The target is MLP-like protein 31 from Malvaceae: MAQIRKMERQVVIESPADKFYDAFRTKARWIPKMSNGIMTDGKLVQGDWNTVGAIRLWSYVSQGKTEMVKELYESVDDKNKKMVFKMVEGQVLSYYKSWRTVFNIMPFGQGSLVKWSMEFEKQNDDIPDPVEYADFLVTLAKNIDAYLLNV

The starting design is a 122-residue nanobody: QVQLVETGGGLVQAGGSLRLSCAASGNIFRIYSMGWYRQAPGKQRELVAAIIESGRTIYADSVQGRFTISRDNAKNAVYLQMNSLTPEDTAVYFCNALVLTSSPSPIIYDYWGQGTQVTVSS

The two are predicted to dock like this:
């Protein structure tokens, strides 16, 4: 029986919401450059970089090891600055039957608030919650923010 | 490896003030942000105020002008001065920090305190 679980992280950042959103919306191919080394490569496997239906192959560092994931750009809502990414292949799927990462950003005070939601099915009940991947997403958001503020 | 300890909660009459403190201890190389969230019964946890590594402060609209966040970098501590309190401010207040530890990973870790109750009576 499939049980979708959710985990959320919130990250306060200084960049304007539109500028930060654009890193994922039109600048996705350069996210590794903005990541301060936690993403080491990004390649287009199918489609176009910034069009729904694209499949991208990301190389990233997790717990001191390089991992890879094929990611489907599944949906976008530009009005609400929300994107959904589905993992379709990679080491993460040896632990999770399914995985979606939901990105959302909004203005908050004089900065912005990033919300990462991870929606996943575990292979079995012994699989721990994906804290390491949540920490990676928090780090990515802060690193992109730092990049946008200082370049 | 990192522990956040909140103090300063309690019961206060409307119009009163409280000062919350939160100190981070443990294996800390750099703090990228610290802040306060709150959760009232039956509601989702919400961001109240944060101070970012640059020193910039950010406030929820509902507390702007009444609450002041500050930090002491030497103590890895953050403070929330809460003035002009109303019953709507009643909640458990949680300290949050985004921290780089001395581990070999370049990962920024998300840490939370246990929470401190703030109750504002009418």
């Amino acid at each position: 029986m499939a049980q979708i679980r959710k985990m959320e992280r919130q990250v306060v950042i200084e960049s304007p919401a539109d500028k930060f959103y654009d890193a994922f919306r039109t600048k996705a191919r350069w996210i590794p450059k903005m990541s301060n080394g936690i993403m080491t490569d990004g390649k287009l496997v199918q489609g176009d970089w910034n069009t729904v239906g694209a499949i991208r192959l990301w190389s990233y560092v997790s717990q001191g090891k390089t991992e890879m994931v094929k990611e489907l750009y599944e949906s976008v809502d530009d009005k609400n600055k929300k994107m959904v990414f589905k993992m379709v292949e990679g080491q993460v799927l040896s632990y999770y039957k399914s995985w979606r990462t939901v990105f959302n950003i909004m203005p908050f005070g004089q900065g912005s608030l990033v919300k990462w939601s991870m929606e996943f099915e575990k292979q079995n009940d012994d699989i721990p919650d994906p804290v390491e991947y949540a920490d990676f997403l928090v780090t990515l958001a802060k690193n992109i923010d730092a990049y946008l503020l200082n370049v | 490896q990192v522990q956040l300890v909140e103090t300063g909660g309690g019961l206060v009459q409307a119009g009163g003030s409280l000062r919350l403190s939160c100190a981070a201890s443990g294996n800390i190389f750099r703090i990228y942000s610290m802040g306060w969230y709150r959760q009232a019964p039956g509601k989702q946890r919400e961001l109240v105020a944060a101070i970012i590594e640059s020193g910039r402060t950010i406030y929820a609209d509902s507390v702007q002008g009444r609450f002041t966040i500050s930090r002491d970098n030497a103590k890895n501590a953050v403070y929330l001065q809460m003035n002009s309190l109303t019953p709507e401010d009643t909640a458990v207040y949680f300290c949050n920090a985004l921290v780089l530890t001395s581990s070999p990973s370049p990962i920024i870790y998300d840490y939370w305190g246990q929470g401190t109750q703030v109750t504002v009576s009418s």

Residues are numbered sequentially along each chain, without an antibody numbering scheme. All structures and binding effects are computed, and no binder has been made or tested.

The nanobody's CDR2 and nearby framework lie against target strand residues Q10, V12 and F108 and loop residues E14 and Q110. CDR3 covers a helical surface formed by target D135, F136, V138, T139 and K142, and also reaches target I38 and R9. Each variant is made from, and compared with, the best design so far.

## Variant 1

S54→Q and R56→L replace two CDR2 residues that hydrogen-bond to target E14 and the target Q110 backbone, respectively. The change is predicted to hurt binding severely. The nanobody adopts a different pose, with Q54 against target S94 and L56 against target L93. The lost hydrogen bonds may have helped fix its orientation.

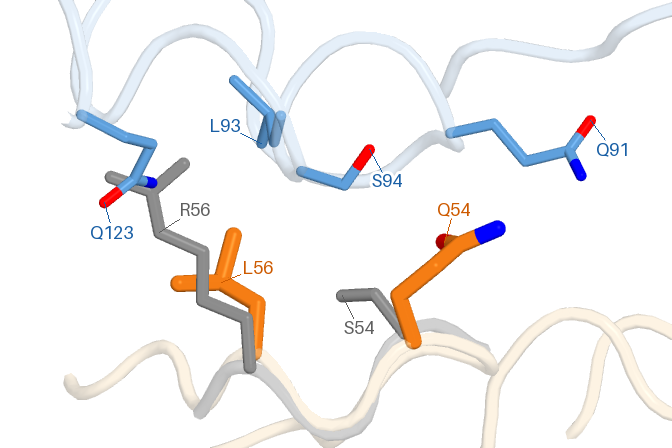
S54→Q and R56→L near target L93 and S94, with the old binder laid onto the new pose, old side chains gray, new ones orange and target residues blue. Here and below, any dashes link polar atoms that lie close in one sampled model; some don't hold up in repeat predictions, and the text doesn't count them.

## Variant 2

This variant combines S33→A in CDR1, where serine has no steady contact, with I52→M and R56→Y in CDR2, where the original residues touch target V12, E14 and Q110. The combination sharply reduces predicted affinity. No reliable pose emerges, and the three effects cannot be separated.

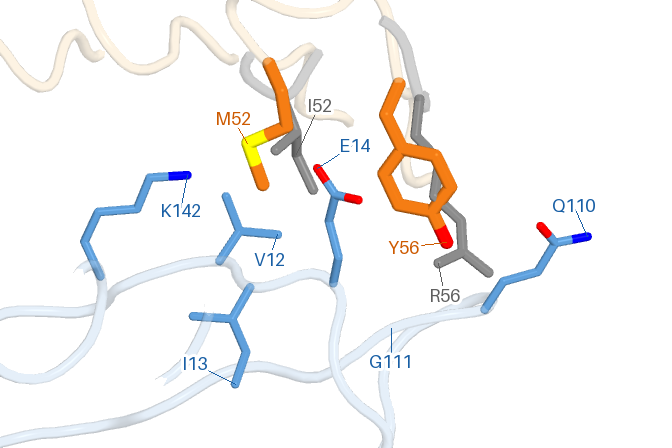
I52→M and R56→Y near target V12, E14 and Q110.

## Variant 3

I52→W alone replaces the isoleucine resting on target V12 and E14. This binder is expected to bind much more weakly than the starting design. Its placement is uncertain, perhaps because the indole ring is too bulky for the site.

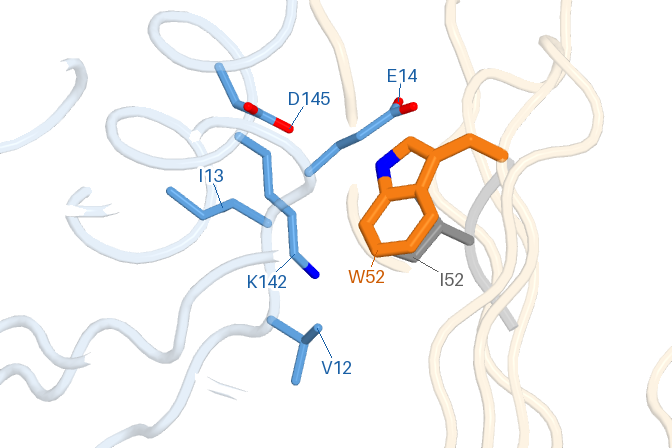
I52→W near target V12 and E14.

## Variant 4

I107→S alters a CDR3 residue lying against target D135, F136 and T139. After this substitution, computed affinity is far lower. The model settles on no pose, and a small polar serine probably cannot replace isoleucine's nonpolar cover of the helix.

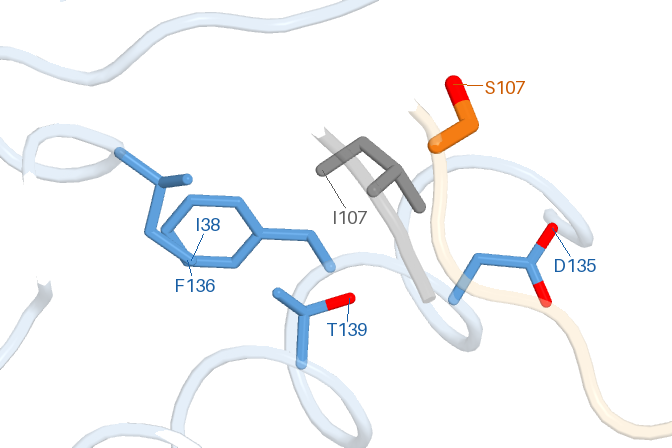
I107→S laid onto the earlier pose, near target D135, F136 and T139.

## Variant 5

S54→A and R56→Y replace the hydrogen-bonding partners of target E14 and Q110. The pair greatly impairs predicted binding, leaving no dependable pose. Alanine lacks the serine hydroxyl and tyrosine lacks the arginine charge, so either could be responsible.

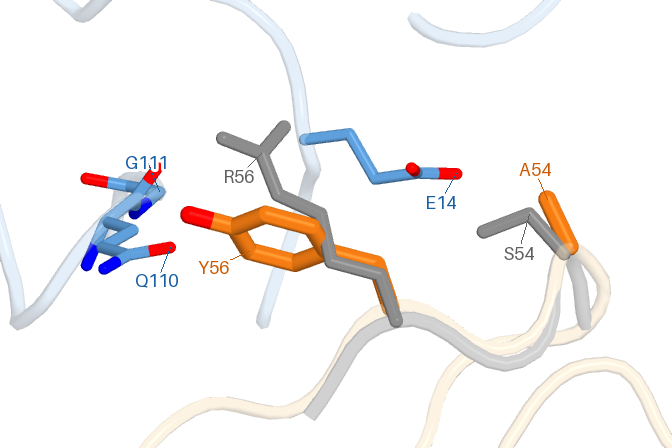
S54→A and R56→Y laid onto the earlier pose, near target E14 and Q110.

## Variant 6

R56→V isolates the arginine that rests on target Q110 and bonds to its backbone. In the modelled complex, this substitution is strongly affinity-reducing. The pose is unresolved, plausibly because valine has neither the reach nor a side-chain hydrogen-bond donor.

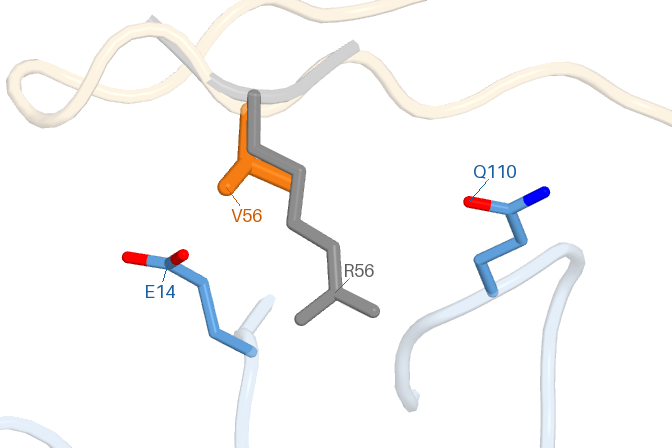
R56→V laid onto the earlier pose, near target E14 and Q110.

## Variant 7

I58→V shortens a CDR2 side chain touching target F108. I108→L reshapes a CDR3 residue that contacts target T139 and K142 and makes a backbone hydrogen bond to T139. This binder is predicted to bind far more weakly than the starting design. Although both substitutions are conservative, no trustworthy pose remains to show which matters.

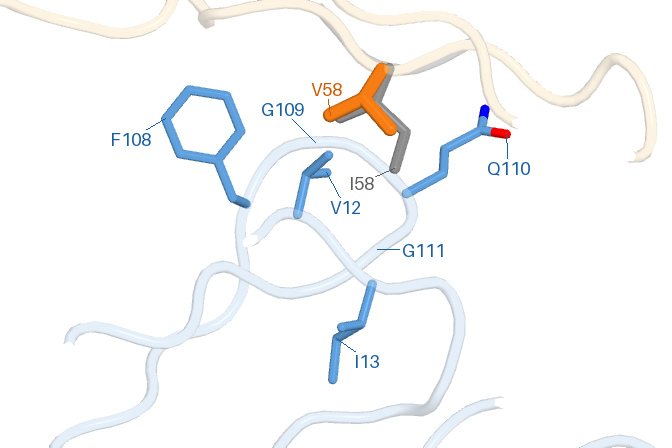
I58→V laid onto the earlier pose, near target V12 and F108.

## Variant 8

R56→H places an imidazole where arginine bonds to the target Q110 backbone. Predicted affinity is much lower, and the binder has no well-defined placement. Histidine can donate a hydrogen bond but is shorter and mostly uncharged. Together with the valine result, this suggests that arginine's length and charge matter.

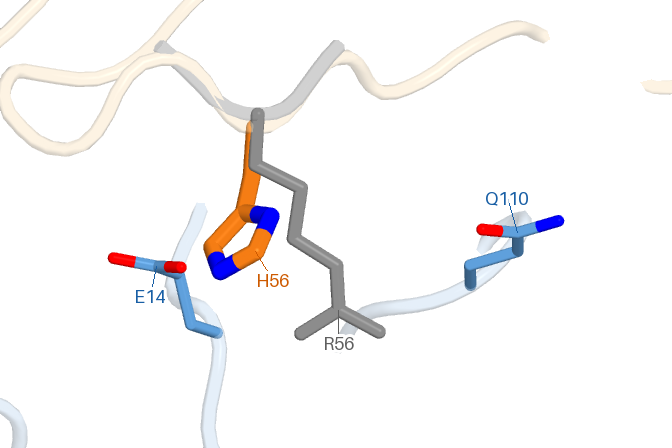
R56→H laid onto the earlier pose, near target E14 and Q110.

## Variant 9

I52→N exchanges the isoleucine on target V12 and E14 for a polar residue of similar size. The change markedly harms computed binding, and no convincing pose is found. With tryptophan also disfavored, the site appears to need both nonpolar character and moderate size.

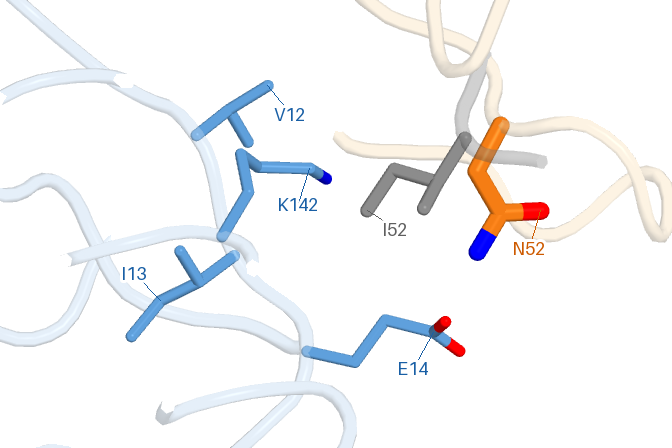
I52→N laid onto the earlier pose, near target V12 and E14.

## Variant 10

S33→D introduces a negative charge at a CDR1 position with no steady target contact. The substitution is predicted to enhance affinity. D33 forms a salt bridge with target K142, which apparently outweighs the loss of contacts between binder I52 and target V12 and between binder D110 and target R9. This variant becomes the best design so far.

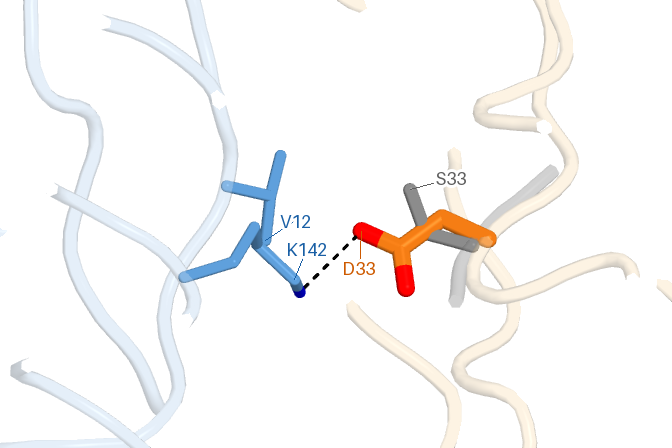
S33→D near target V12 and K142.

## Variant 11

M34→W alters a CDR1 residue without steady target contact, while I108→L alters the residue on target T139 and K142. This binder is expected to bind more strongly than the best design so far, and both substitutions are carried forward.

W34 makes no steady contact either. L108 retains the backbone hydrogen bond to T139 and the packing on K142, but no longer packs against T139. These contacts do not explain the gain. Leucine's acceptance here casts suspicion on I58→V in variant 7, although the backgrounds differ.

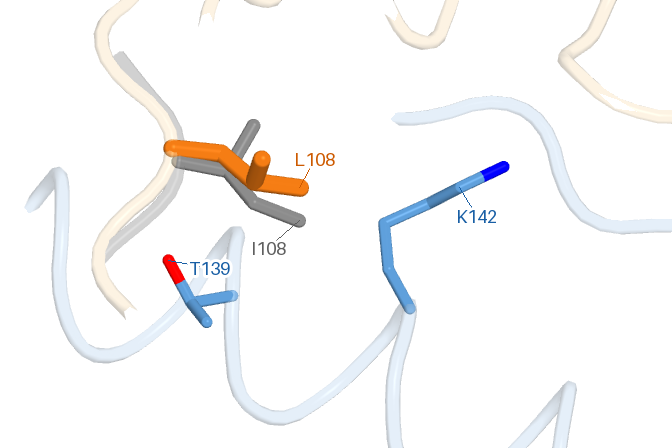
I108→L near target T139 and K142.

## Variant 12

I107→H replaces the isoleucine covering target D135, F136 and T139. Afterward, modelled affinity is far lower.

H107 shifts to target V131, E132 and D135, hydrogen-bonding to D135. New hydrogen bonds also join binder Y37 to target Q10 and the binder L108 backbone to target R9 and D135. However, binder I58, L98 and P106 lose their packing on target V12, K142 and I38, respectively. The added polar contacts seem a poor exchange for nonpolar packing.

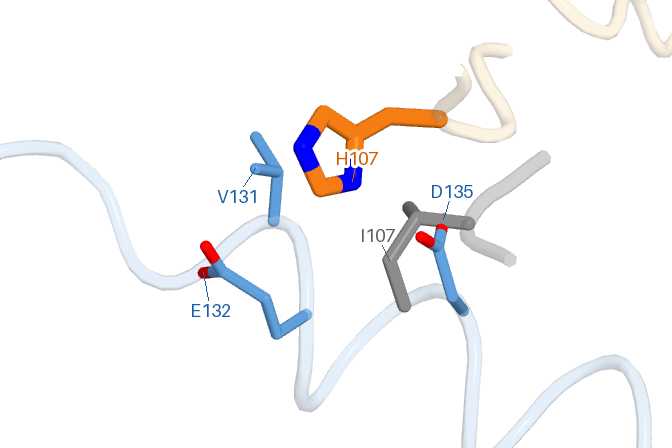
I107→H near target V131, E132 and D135, with the old binder laid onto the new pose.

## Variant 13

I52→L alters a residue that now packs only on target E14. It is accompanied in CDR3 by S103→P, at a position without steady contact, and D110→S, where aspartate grazes target R9 and D135. The combination helps predicted binding, and all three are retained.

L52 reaches both V12 and E14, P103 has no steady contact, and S110 only brushes D135. Binder I107 takes over contact with target I38 from P106. Restored V12 packing, a stiffer loop or removal of a negative charge near D135 could each contribute, but none is isolated.

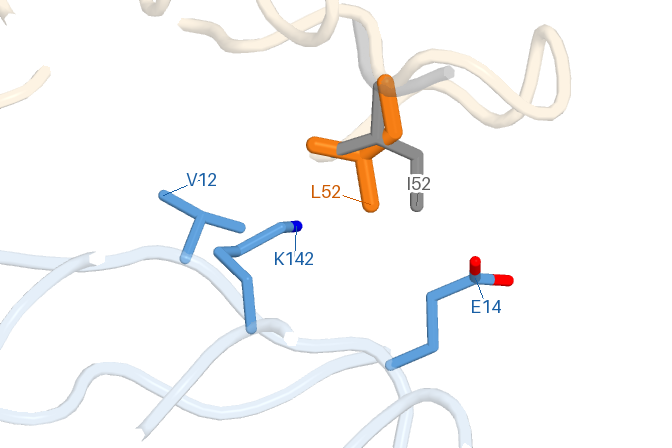
I52→L near target V12, E14 and K142.

## Variant 14

V99→I and Y109→R alter CDR3, where the valine has no steady contact and the tyrosine lies on target D135. The pair is approximately affinity-neutral in the model and is not retained.

I99 remains without steady contact, and R109 only skims D135 despite its opposite charge. Binder P106 regains target I38, while binder S54 loses its hydrogen bond to target E14. These shifts may offset one another.

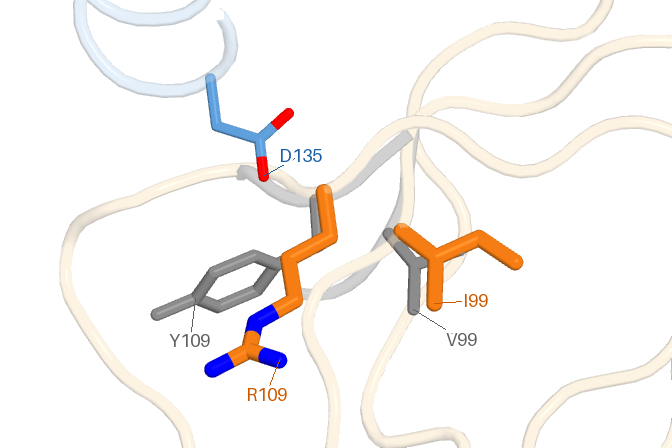
V99→I and Y109→R, with target D135.

## Variant 15

A50→M, S54→G and Y59→H all fall in CDR2. The alanine sits on target V12, the serine bonds to target E14, and the tyrosine lightly touches target F108 and G109. This binder is computed to bind much more weakly than the best design so far, with no reliable pose. Crowding at V12 and loss of the serine hydroxyl are possible causes.

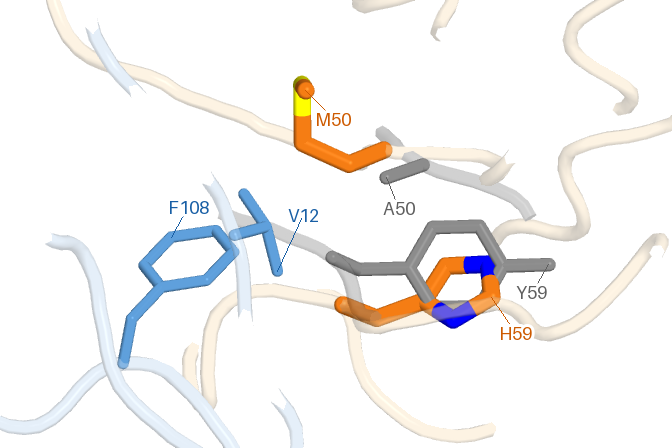
A50→M and Y59→H near target V12 and F108.

## Variant 16

I107→R and L108→N replace adjacent CDR3 residues that together contact target I38, D135, F136, T139 and K142. Expected affinity is far lower, and the pose is indeterminate. The result fits a need for nonpolar packing at position 107, though the asparagine may also contribute.

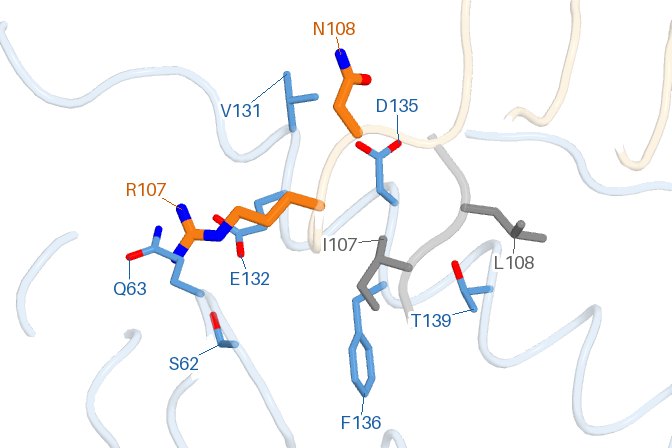
I107→R and L108→N laid onto the earlier pose, near target D135, F136 and T139.

## Variant 17

I58→L moves the branch point of the side chain on target V12 and F108. The change is roughly neutral for predicted binding and is not retained. L58 keeps both contacts and adds target Q110 and G111. Either isomer appears to cover the hydrophobic patch adequately.

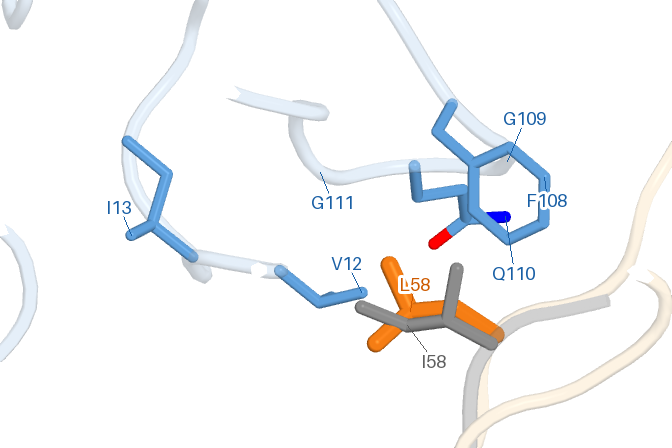
I58→L near target V12, F108, Q110 and G111.

## The resulting design

The best design overall is variant 13: QVQLVETGGGLVQAGGSLRLSCAASGNIFRIYDWGWYRQAPGKQRELVAAILESGRTIYADSVQGRFTISRDNAKNAVYLQMNSLTPEDTAVYFCNALVLTSPPSPILYSYWGQGTQVTVSS

It carries S33→D, M34→W, I52→L, S103→P, I108→L and D110→S. Its interface is modelled with confidence, and it is predicted to bind far better than the starting design.

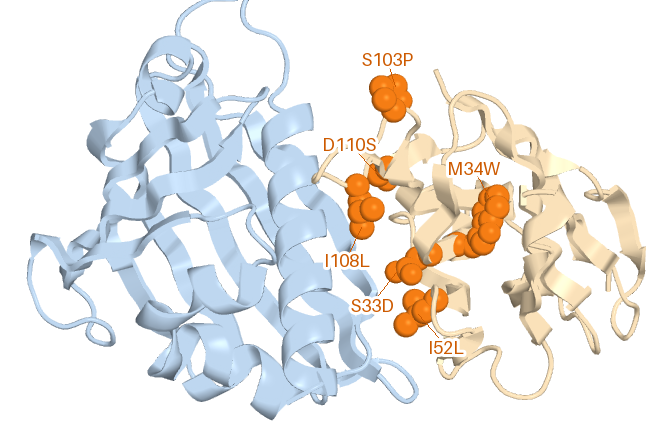
The final complex, with the target pale blue, the binder pale orange and side chains that differ from the start as orange spheres.

On the target's strands, the predictions favor aliphatic cover of V12 and F108, supplied by binder L47, A50, L52, I58 and A60. Isoleucine or leucine suits positions 52 and 58. Alongside them, binder R56 bonds to the target Q110 backbone and, in the final model, forms a salt bridge with target E14. Binder S54 also bonds to E14, although its importance is never tested alone.

On the helical surface, the predictions favor binder D33 paired with target K142 and binder I107 against target I38, D135, F136 and T139. Binder L98 and L108 add packing around K142, with L108 holding a backbone hydrogen bond to T139. They disfavor replacing R56, placing a bulky aromatic or polar residue at position 52, and giving up the nonpolar side chain at position 107, even in return for new hydrogen bonds.